# Tuning a minibinder against protoporphyrinogen oxidase

A surface that mixes acidic side chains with hydrophobic patches poses a double problem: a binder must cover the nonpolar parts without stranding a charge. This site, on a Bacillales protein annotated as protoporphyrinogen oxidase, offered such a mixture to a 66-residue minibinder.

Target sequence: MVQLHLEVLERCSKETEDTITAESNAFASTPIHYLKDNQGEFIYVECTQFNDIRIDAVALEFDDAFNLYTALFGLKLQKKHGEVIRQYLKDNVKSALGSSSAAFSGQEGLWELNIAVDCIEGFHEKMTLTEVCEMLYQFVAQLITTVEK

Starting binder: MTEEEAREIAEEFVKEVEEEIKKANSRQRRFLPRRLLSYFKKKNPEASKYLPIFQWIFDEIMKRLQ

Modelled complex:
């Protein structure tokens, strides 16, 4: 089990995308259901360890259209890996409306991933922000291993 | 609201926001699909009971971002 140190934790407004508060690391122990309780916000996360799994940064939010906790992030893999990525999501994210999507950004040279963490094995609403990021890290690490086979 | 009415409104919505999608910068591309869905729900709360239509909107936005 990887242990992450979340270096940046920012509460951000969904409406303006502006930072409301740059939180101290103590905020990392907040339960993920904070996002459901504060649906006008997303949490922006930076972690140096994300570089090991080709992720830039992660935005965590509660999606009110499908009622799912979601992670939004860029995955630095070439366009040619699309079939593997989509198959991995199909195999490892529970099938539910709005549960996953992947779109290659030619402009940025990365995959925009949009994943319901609700739909990854092991999730529960009392998980801390750190624990959700650790679960997501392992999920993506397995994807990277699959691509590199 | 009927499912047919919701579908027609969804189709008009995707057309309405197509230029915003095409102009999206890198930050907007990350958030825009979920933000547009939330906006659609706010403007059309009766459509929320037709979740497959929300999925169709999400998929259409994602296609246009590629």
């Amino acid at each position: 089990m990887v242990q992450l140190h979340l270096e940046v934790l920012e509460r951000c407004s969904k409406e303006t995308e502006d930072t409301i508060t740059a939180e101290s690391n103590a905020f990392a122990s907040t339960p993920i259901h904070y996002l459901k309780d504060n649906q006008g916000e997303f949490i922006y996360v930076e972690c140096t360890q994300f570089n090991d799994i080709r992720i830039d940064a992660v935005a965590l939010e509660f999606d009110d259209a499908f009622n799912l906790y979601t992670a939004l992030f860029g995955l630095k893999l070439q366009k040619k890996h699309g079939e593997v990525i989509r198959q991995y999501l199909k195999d490892n994210v529970k099938s539910a409306l709005g549960s996953s999507s992947a779109a290659f950004s030619g402009q940025e040279g990365l995959w925009e991933l949009n994943i319901a963490v609700d739909c990854i094995e092991g999730f529960h609403e009392k998980m801390t922000l750190t624990e959700v990021c650790e679960m997501l890290y392992q999920f993506v690490a397995q994807l990277i291993t699959t691509v590199e086979k | 609201m009927t499912e047919e009415e919701a579908r027609e409104i969804a189709e008009e919505f995707v057309k309405e926001v197509e230029e915003e999608i095409k102009k999206a910068n890198s930050r907007q591309r990350r958030f825009l699909p979920r933000r547009l869905l939330s906006y659609f729900k706010k403007k059309n709360p009766e459509a929320s009971k037709y979740l497959p239509i929300f999925q169709w909107i999400f998929d259409e936005i994602m296609k246009r971002l590629q």

All structures and binding changes described here were computational predictions, not experimental observations.

The binder met the target mainly through helices 2 and 4. Each mutant was built from and compared with the reference, the best design up to that point. Mutated positions always belong to the binder, and their contact partners to the target.

## 1. E20K/L51G/F54L/Q66E

E20, in helix 1, had no steady partner. In helix 4, L51 lay against target L97 and F54 against A65 and F66, while terminal Q66 hydrogen-bonded to target R86 and touched A103.

The mutant ranked higher and became the reference. E66 formed a salt bridge with target R86 and a hydrogen bond to the F104 backbone. K20 remained unengaged, G51 made little contact, and L54 kept target F66. The new charge pair plausibly helped, although no mutation was tested alone.

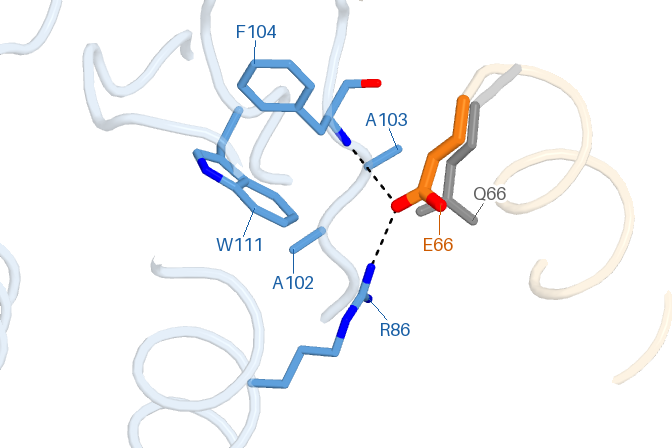
Q66E near target R86, A103 and F104, with the old side chain gray, the new one orange and target residues blue. Only one of the repeated predictions is pictured each time, with dashes for its possible hydrogen bonds; a bond that most other predictions lack is treated as absent in the text.

## 2. F31Y/R35W/F58H

F31, in helix 2, nestled against target F42, A59 and L72. R35 paired with target E61, and F58, in helix 4, contacted F66, G98, S101 and N114.

This combination ranked far lower, with no reliable binding arrangement. Making both phenylalanines more polar while removing a salt bridge may have been too costly.

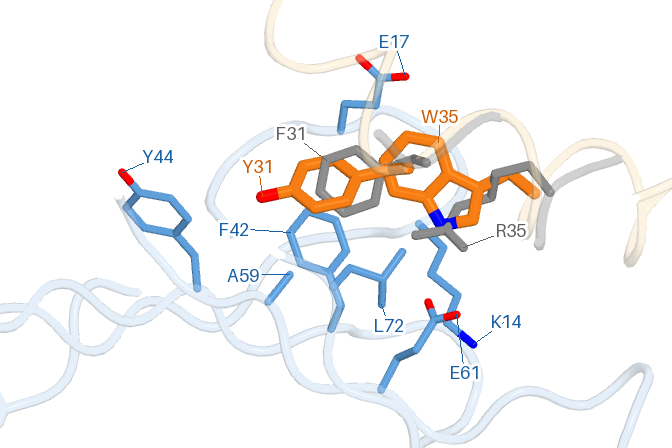
F31Y and R35W beside target F42, A59, E61 and L72.

## 3. G51R/F58Y/E66Q

G51 only grazed target F66 and L97, F58 lay by G98 and S101, and E66 paired with R86.

The result ranked far lower. R51 reached target F66, and Y58 hydrogen-bonded to S101 but lost its other packing. Q66 retained only target A103. The new contacts apparently did not repay the lost packing and charge pairing.

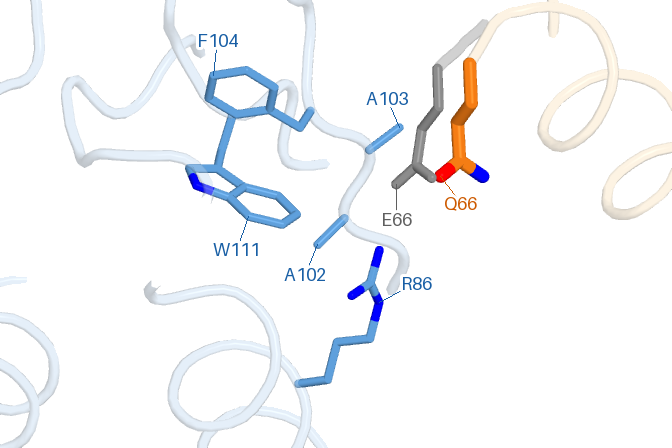
E66Q near target R86, A103 and F104.

## 4. R30Y/F31R/L37E/L65F

R30, in helix 2, formed salt bridges with target D56 and E112. F31 covered the hydrophobic patch around target L72, L37 touched F66, and L65 skimmed F104.

The mutant ranked far lower and bound in a shifted position. Y30 touched target A59, R31 paired with E17 and E61, E37 hydrogen-bonded to S101, and F65 brushed Q107. New salt bridges seemingly could not replace the original fit.

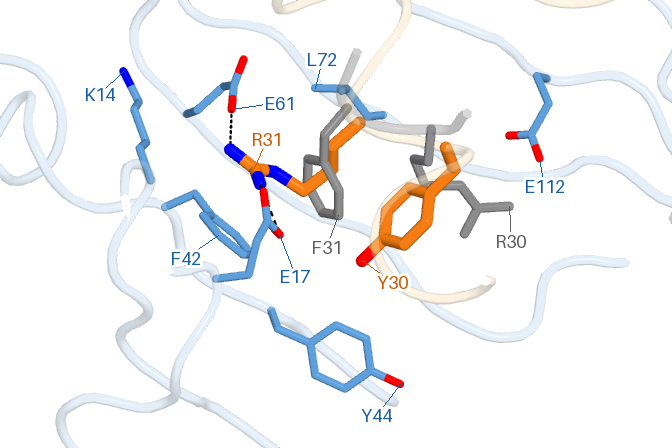
R30Y and F31R among target E17, F42, E61, L72 and E112.

## 5. R30K/F31H/G51A/E66K

R30 and E66 held opposite charges on the target, F31 supplied nonpolar packing, and G51 hardly touched it.

These changes ranked far lower, leaving the binder's placement uncertain. Lysine preserves arginine's charge but not its flat hydrogen-bonding group, and K66 may have repelled target R86.

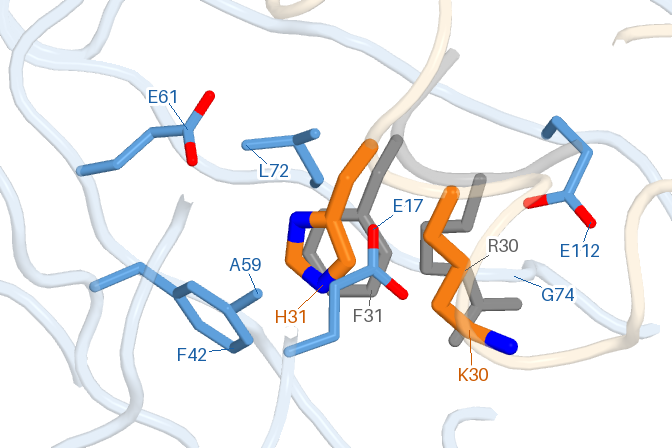
R30K and F31H near target F42, L72 and E112.

## 6. R35K/S38R/L54I/F58Q

R35 paired with target E61, S38 hydrogen-bonded to D64, and L54 and F58 both leaned on F66.

The mutant ranked far lower and had no dependable docking geometry. Glutamine removed an aromatic surface, while arginine may have crowded the serine's position.

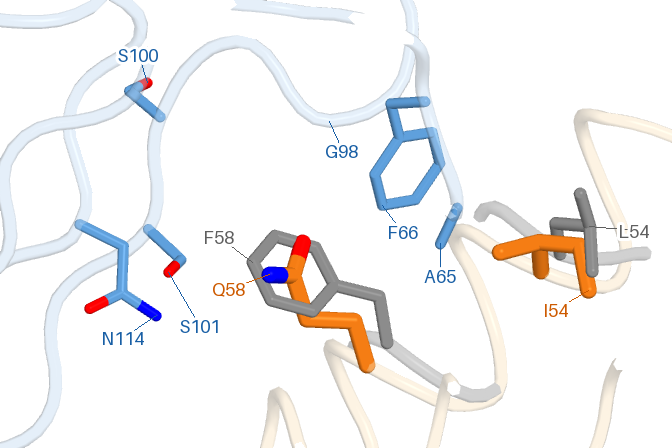
F58Q and L54I near target A65, F66, G98 and S101.

## 7. K20L/G51R/E66Q

K20 had no lasting contact, G51 brushed the target, and E66 paired with R86.

This one ranked lower. L20 remained unengaged, R51 hydrogen-bonded to the target A65 backbone, and Q66 reduced the R86 salt bridge to a hydrogen bond. Mutant 3 shared G51R/E66Q and fell further, suggesting that F58Y added a cost, although position 20 also differed.

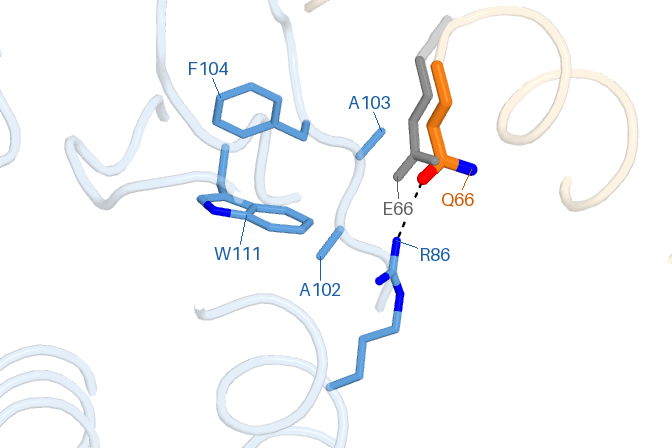
E66Q beside target R86, A102, A103 and F104.

## 8. L54A/F58Y/E66V

L54 and F58 rested against target F66, while binder E66 engaged R86 and F104.

The design ranked far lower, and no trustworthy complex emerged. Alanine offers less packing surface and valine cannot pair with arginine, so several parts of the interface may have weakened together.

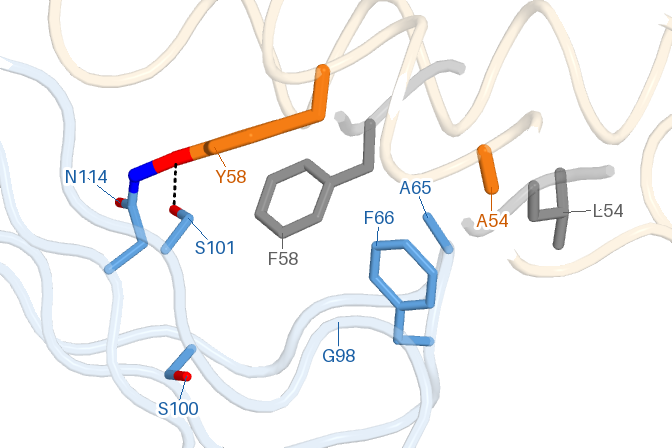
F58Y and L54A near target F66, G98 and S101.

## 9. R30W/S38T/F58L/E66V

R30 bridged target D56 and E112, S38 bonded to D64, F58 lay across F66 and G98, and E66 paired with R86.

The mutant ranked far lower. W30 packed broadly, including on target Y44, L72 and F73, and hydrogen-bonded to E112. T38 kept target D64, L58 retained only S101, and V66 touched A103, F104 and S105. Extra nonpolar contact apparently did not offset the lost salt bridges and the reduced packing at 58.

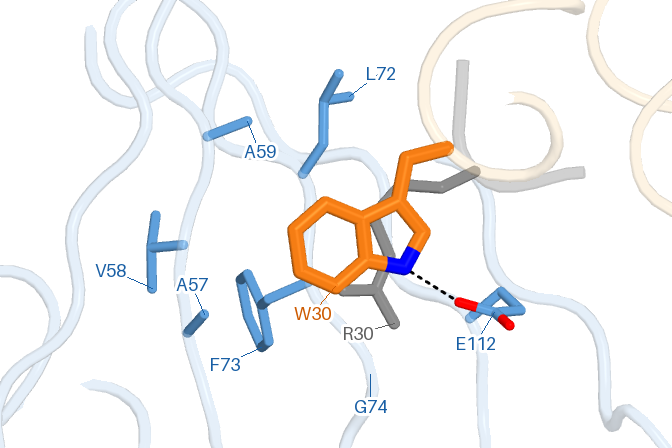
R30W among target A59, L72, F73 and E112.

## 10. S26N/R34W/L37F/S38I

Along helix 2, S26 touched target E108, L37 touched F66, and S38 bonded to D64. R34 paired with target D63 and hydrogen-bonded to N114 and the G98 backbone.

This set ranked far lower, without a settled orientation. Bulky hydrophobic replacements probably could not sustain that polar network.

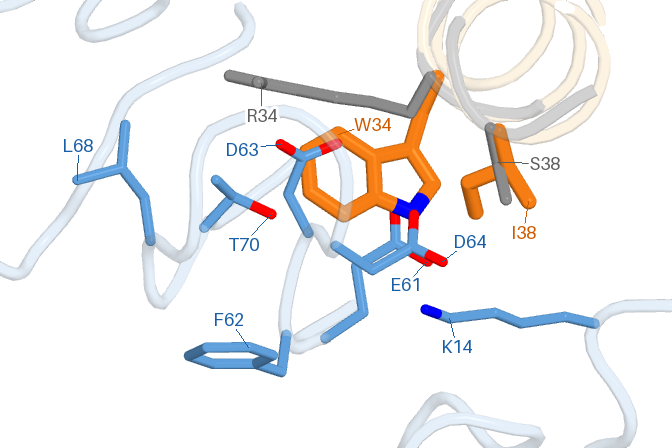
R34W and S38I overlaid on the reference pose, near target D63, D64 and T70.

## 11. S38R/Q55F/F58E/M62L

S38 bonded to target D64 and Q55 to the G98 backbone. F58 and M62 lay along the target stretch around S101.

The mutant ranked far lower, and its position was unresolved. Phenylalanine cannot donate glutamine's hydrogen bond, and E58 may have put charge where a nonpolar ring had fitted.

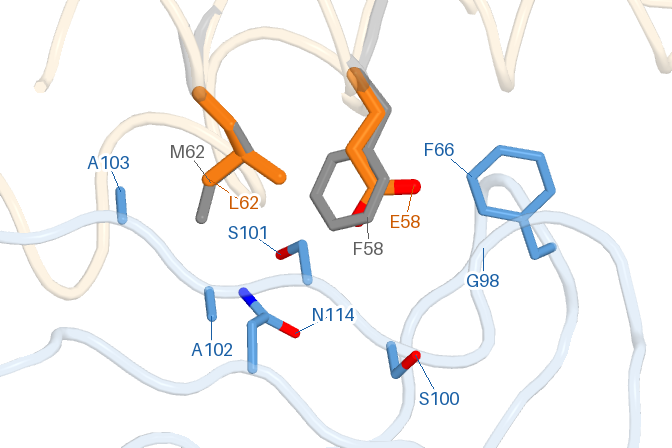
F58E and M62L overlaid on the reference pose, near target F66, S101 and A103.

## 12. R30A/R34Y/E66A

R30 paired with target D56 and E112, R34 with D63, and E66 with R86.

Replacing them gave a design that ranked far lower and lacked a credible binding mode. All the new residues were neutral, so lost charge complementarity was a likely cause.

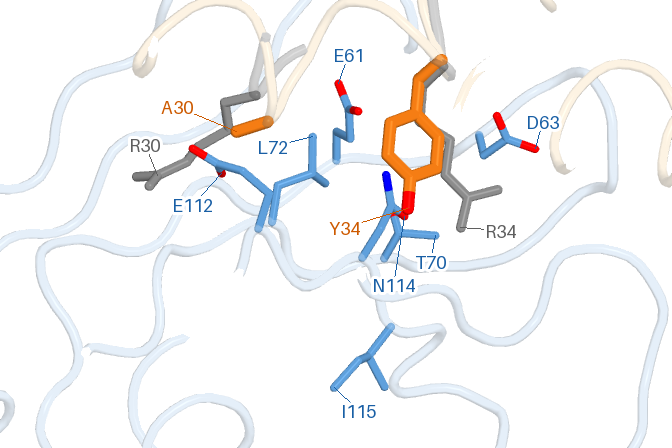
R34Y and R30A overlaid on the reference pose, near target D63, E112 and N114.

## 13. R29F/R34D/R35I

R29 scarcely touched target S105, whereas R34 and R35 paired with D63 and E61.

The mutant ranked far lower and could not be placed reliably. Besides removing positive charge, it would have brought D34 near the target's acidic side chains, probably causing repulsion.

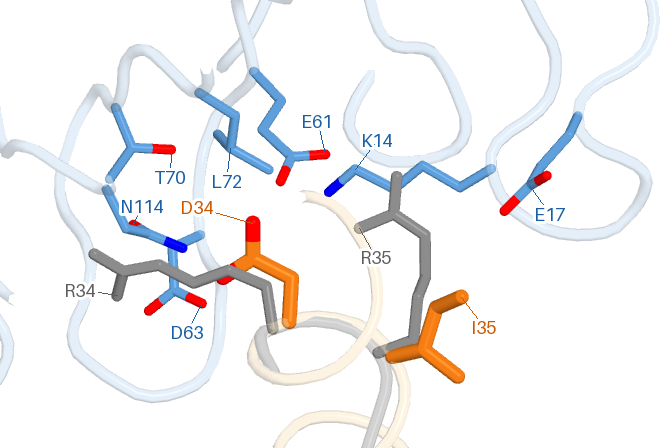
R34D and R35I overlaid on the reference pose, near target E61, D63 and N114.

## 14. R30M/R35Q/L54Q

R30 and R35 held target carboxylates, and L54 rested on F66.

The outcome ranked far lower, with the complex poorly defined. Methionine and glutamine retain some of arginine's reach but none of its charge, which may explain the drop, along with the added polarity at 54.

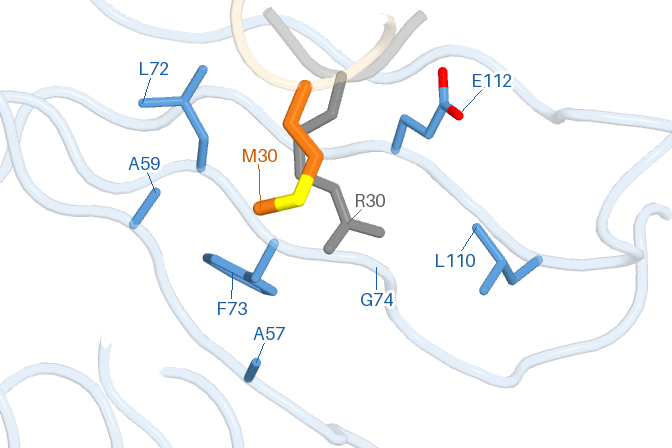
R30M near target L72, F73 and E112.

## 15. L37A/P52E/M62V

L37 contacted target F66, P52 grazed L97, and M62 lay along S101, A102 and A103.

The mutant ranked higher and became the reference. A37 and E52 made only glancing contacts, and V62 kept target S101. Binder K41 and L54 now packed against target A65, with K41 also bonding to its backbone. Smaller side chains may have let this loop settle closer, and replacing proline may have helped helix 4, but the contributions were not separated.

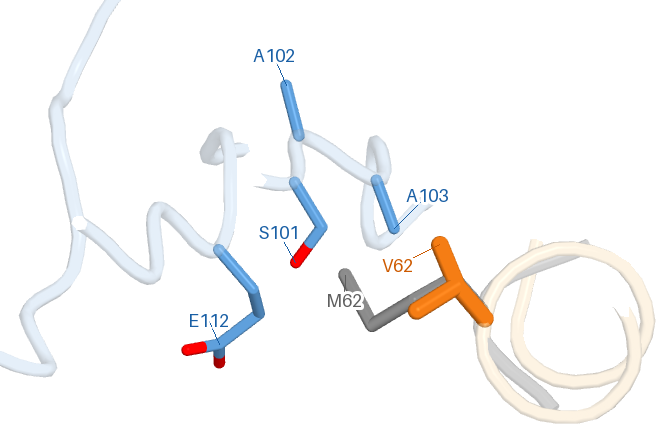
M62V beside target S101, A102 and A103.

## 16. R34P/Q55L/E66S

R34 paired with target D63, Q55 bonded to the G98 backbone, and E66 paired with R86.

This mutant ranked far lower, and the binder moved. P34 touched target L72 and N114, L55 packed around G98, and S66 bonded to the G106 backbone. The original polar links were gone, and proline may also have distorted helix 2.

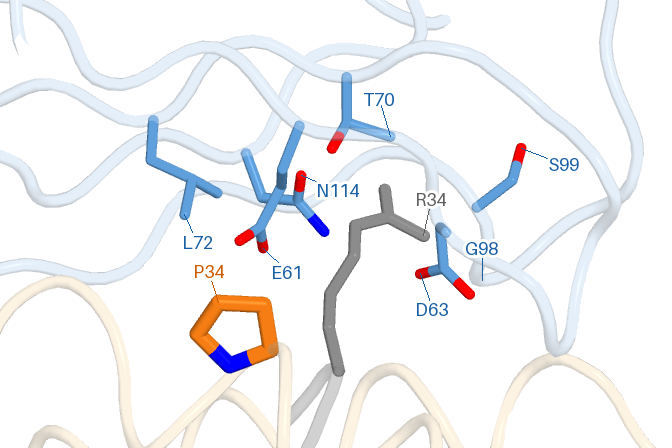
R34P among target D63, L72 and N114.

## 17. R30E/G51V/E52L/L54V

R30 paired with target D56 and E112. G51 and E52 brushed target L97, while L54 covered A65 and F66.

The design ranked far lower. E30 still packed on target L72 and F73 but lost the salt bridges, though binder R29 took up E112. V51 gained packing on target L97, L52 stayed peripheral, and V54 lost A65. Charge reversal beside acidic residues was a likely liability.

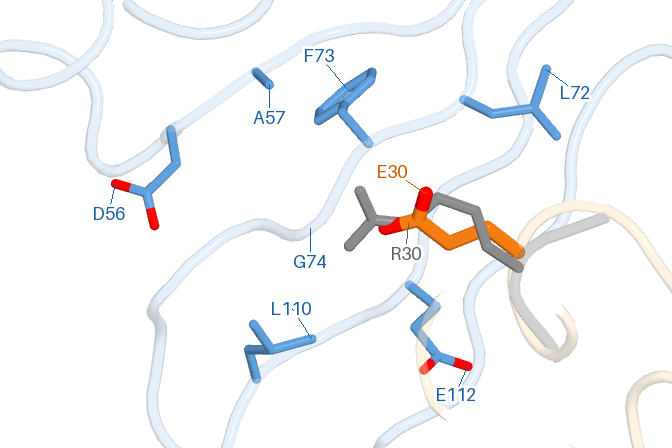
R30E near target D56, L72, F73 and E112.

## 18. R30H/L54F/E66D

R30 bridged target D56 and E112, L54 contacted A65 and F66, and E66 engaged R86 and the F104 backbone.

The mutant ranked far lower. H30 hydrogen-bonded to target E112 without a salt bridge, and F54 kept only F66. D66 still paired with target R86 but lost the backbone bond. Histidine and aspartate may have been too short, with histidine also largely uncharged.

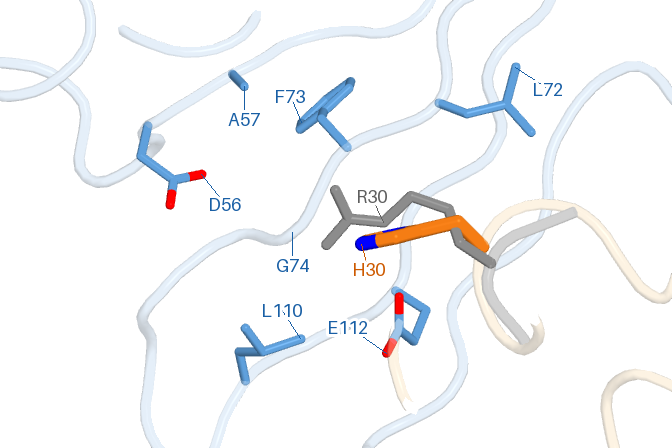
R30H near target D56, F73 and E112.

## 19. S26T/R27H/K41N/L54Y

S26 touched target E108 and R27 touched E17. K41 bonded to the target backbone at D64 and A65, beside the packing of L54.

These mutations ranked far lower and yielded no convincing placement. Asparagine may have fallen short of the loop, and tyrosine may have crowded it.

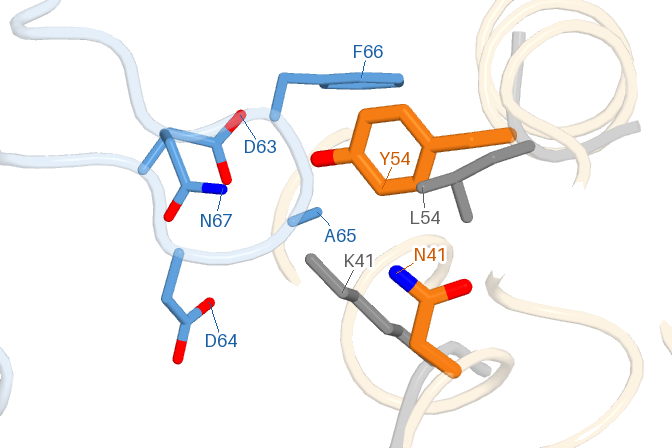
L54Y and K41N overlaid on the reference pose, near target D64, A65 and F66.

## What the predictions favor

Mutant 15 was the best design overall. It carried E20K/L37A/L51G/P52E/F54L/M62V/Q66E, ranked far higher than the start in predicted binding, and had a confidently modelled interface.

Final binder: MTEEEAREIAEEFVKEVEEKIKKANSRQRRFLPRRLASYFKKKNPEASKYGEILQWIFDEIVKRLE

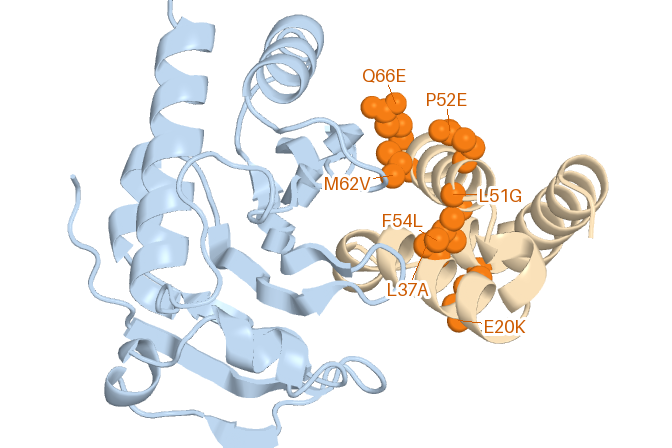
The final complex, with the target pale blue, the binder pale orange and side chains that differ from the start as orange spheres.

Because mutations always came in groups, preferences at single positions remain inferences. On helix 2, the predictions favor arginines at 30, 34 and 35, facing target D56/E112, D63 and E61 respectively, with F31 covering target F42, A59 and L72. They also favor a small hydrogen-bonding residue at 38 for target D64, and a long lysine at 41 to reach the neighboring backbone.

On helix 4, they favor leucine at 54 and phenylalanine at 58 against target F66, with glutamine at 55 bonding to the G98 backbone. A terminal glutamate can reach both target R86 and the F104 backbone. Smaller residues were accommodated at binder positions 37, 51 and 62.

The predictions argue against neutralizing or reversing the paired charges, making F31 or F58 more polar, and trading salt bridges for hydrophobic bulk.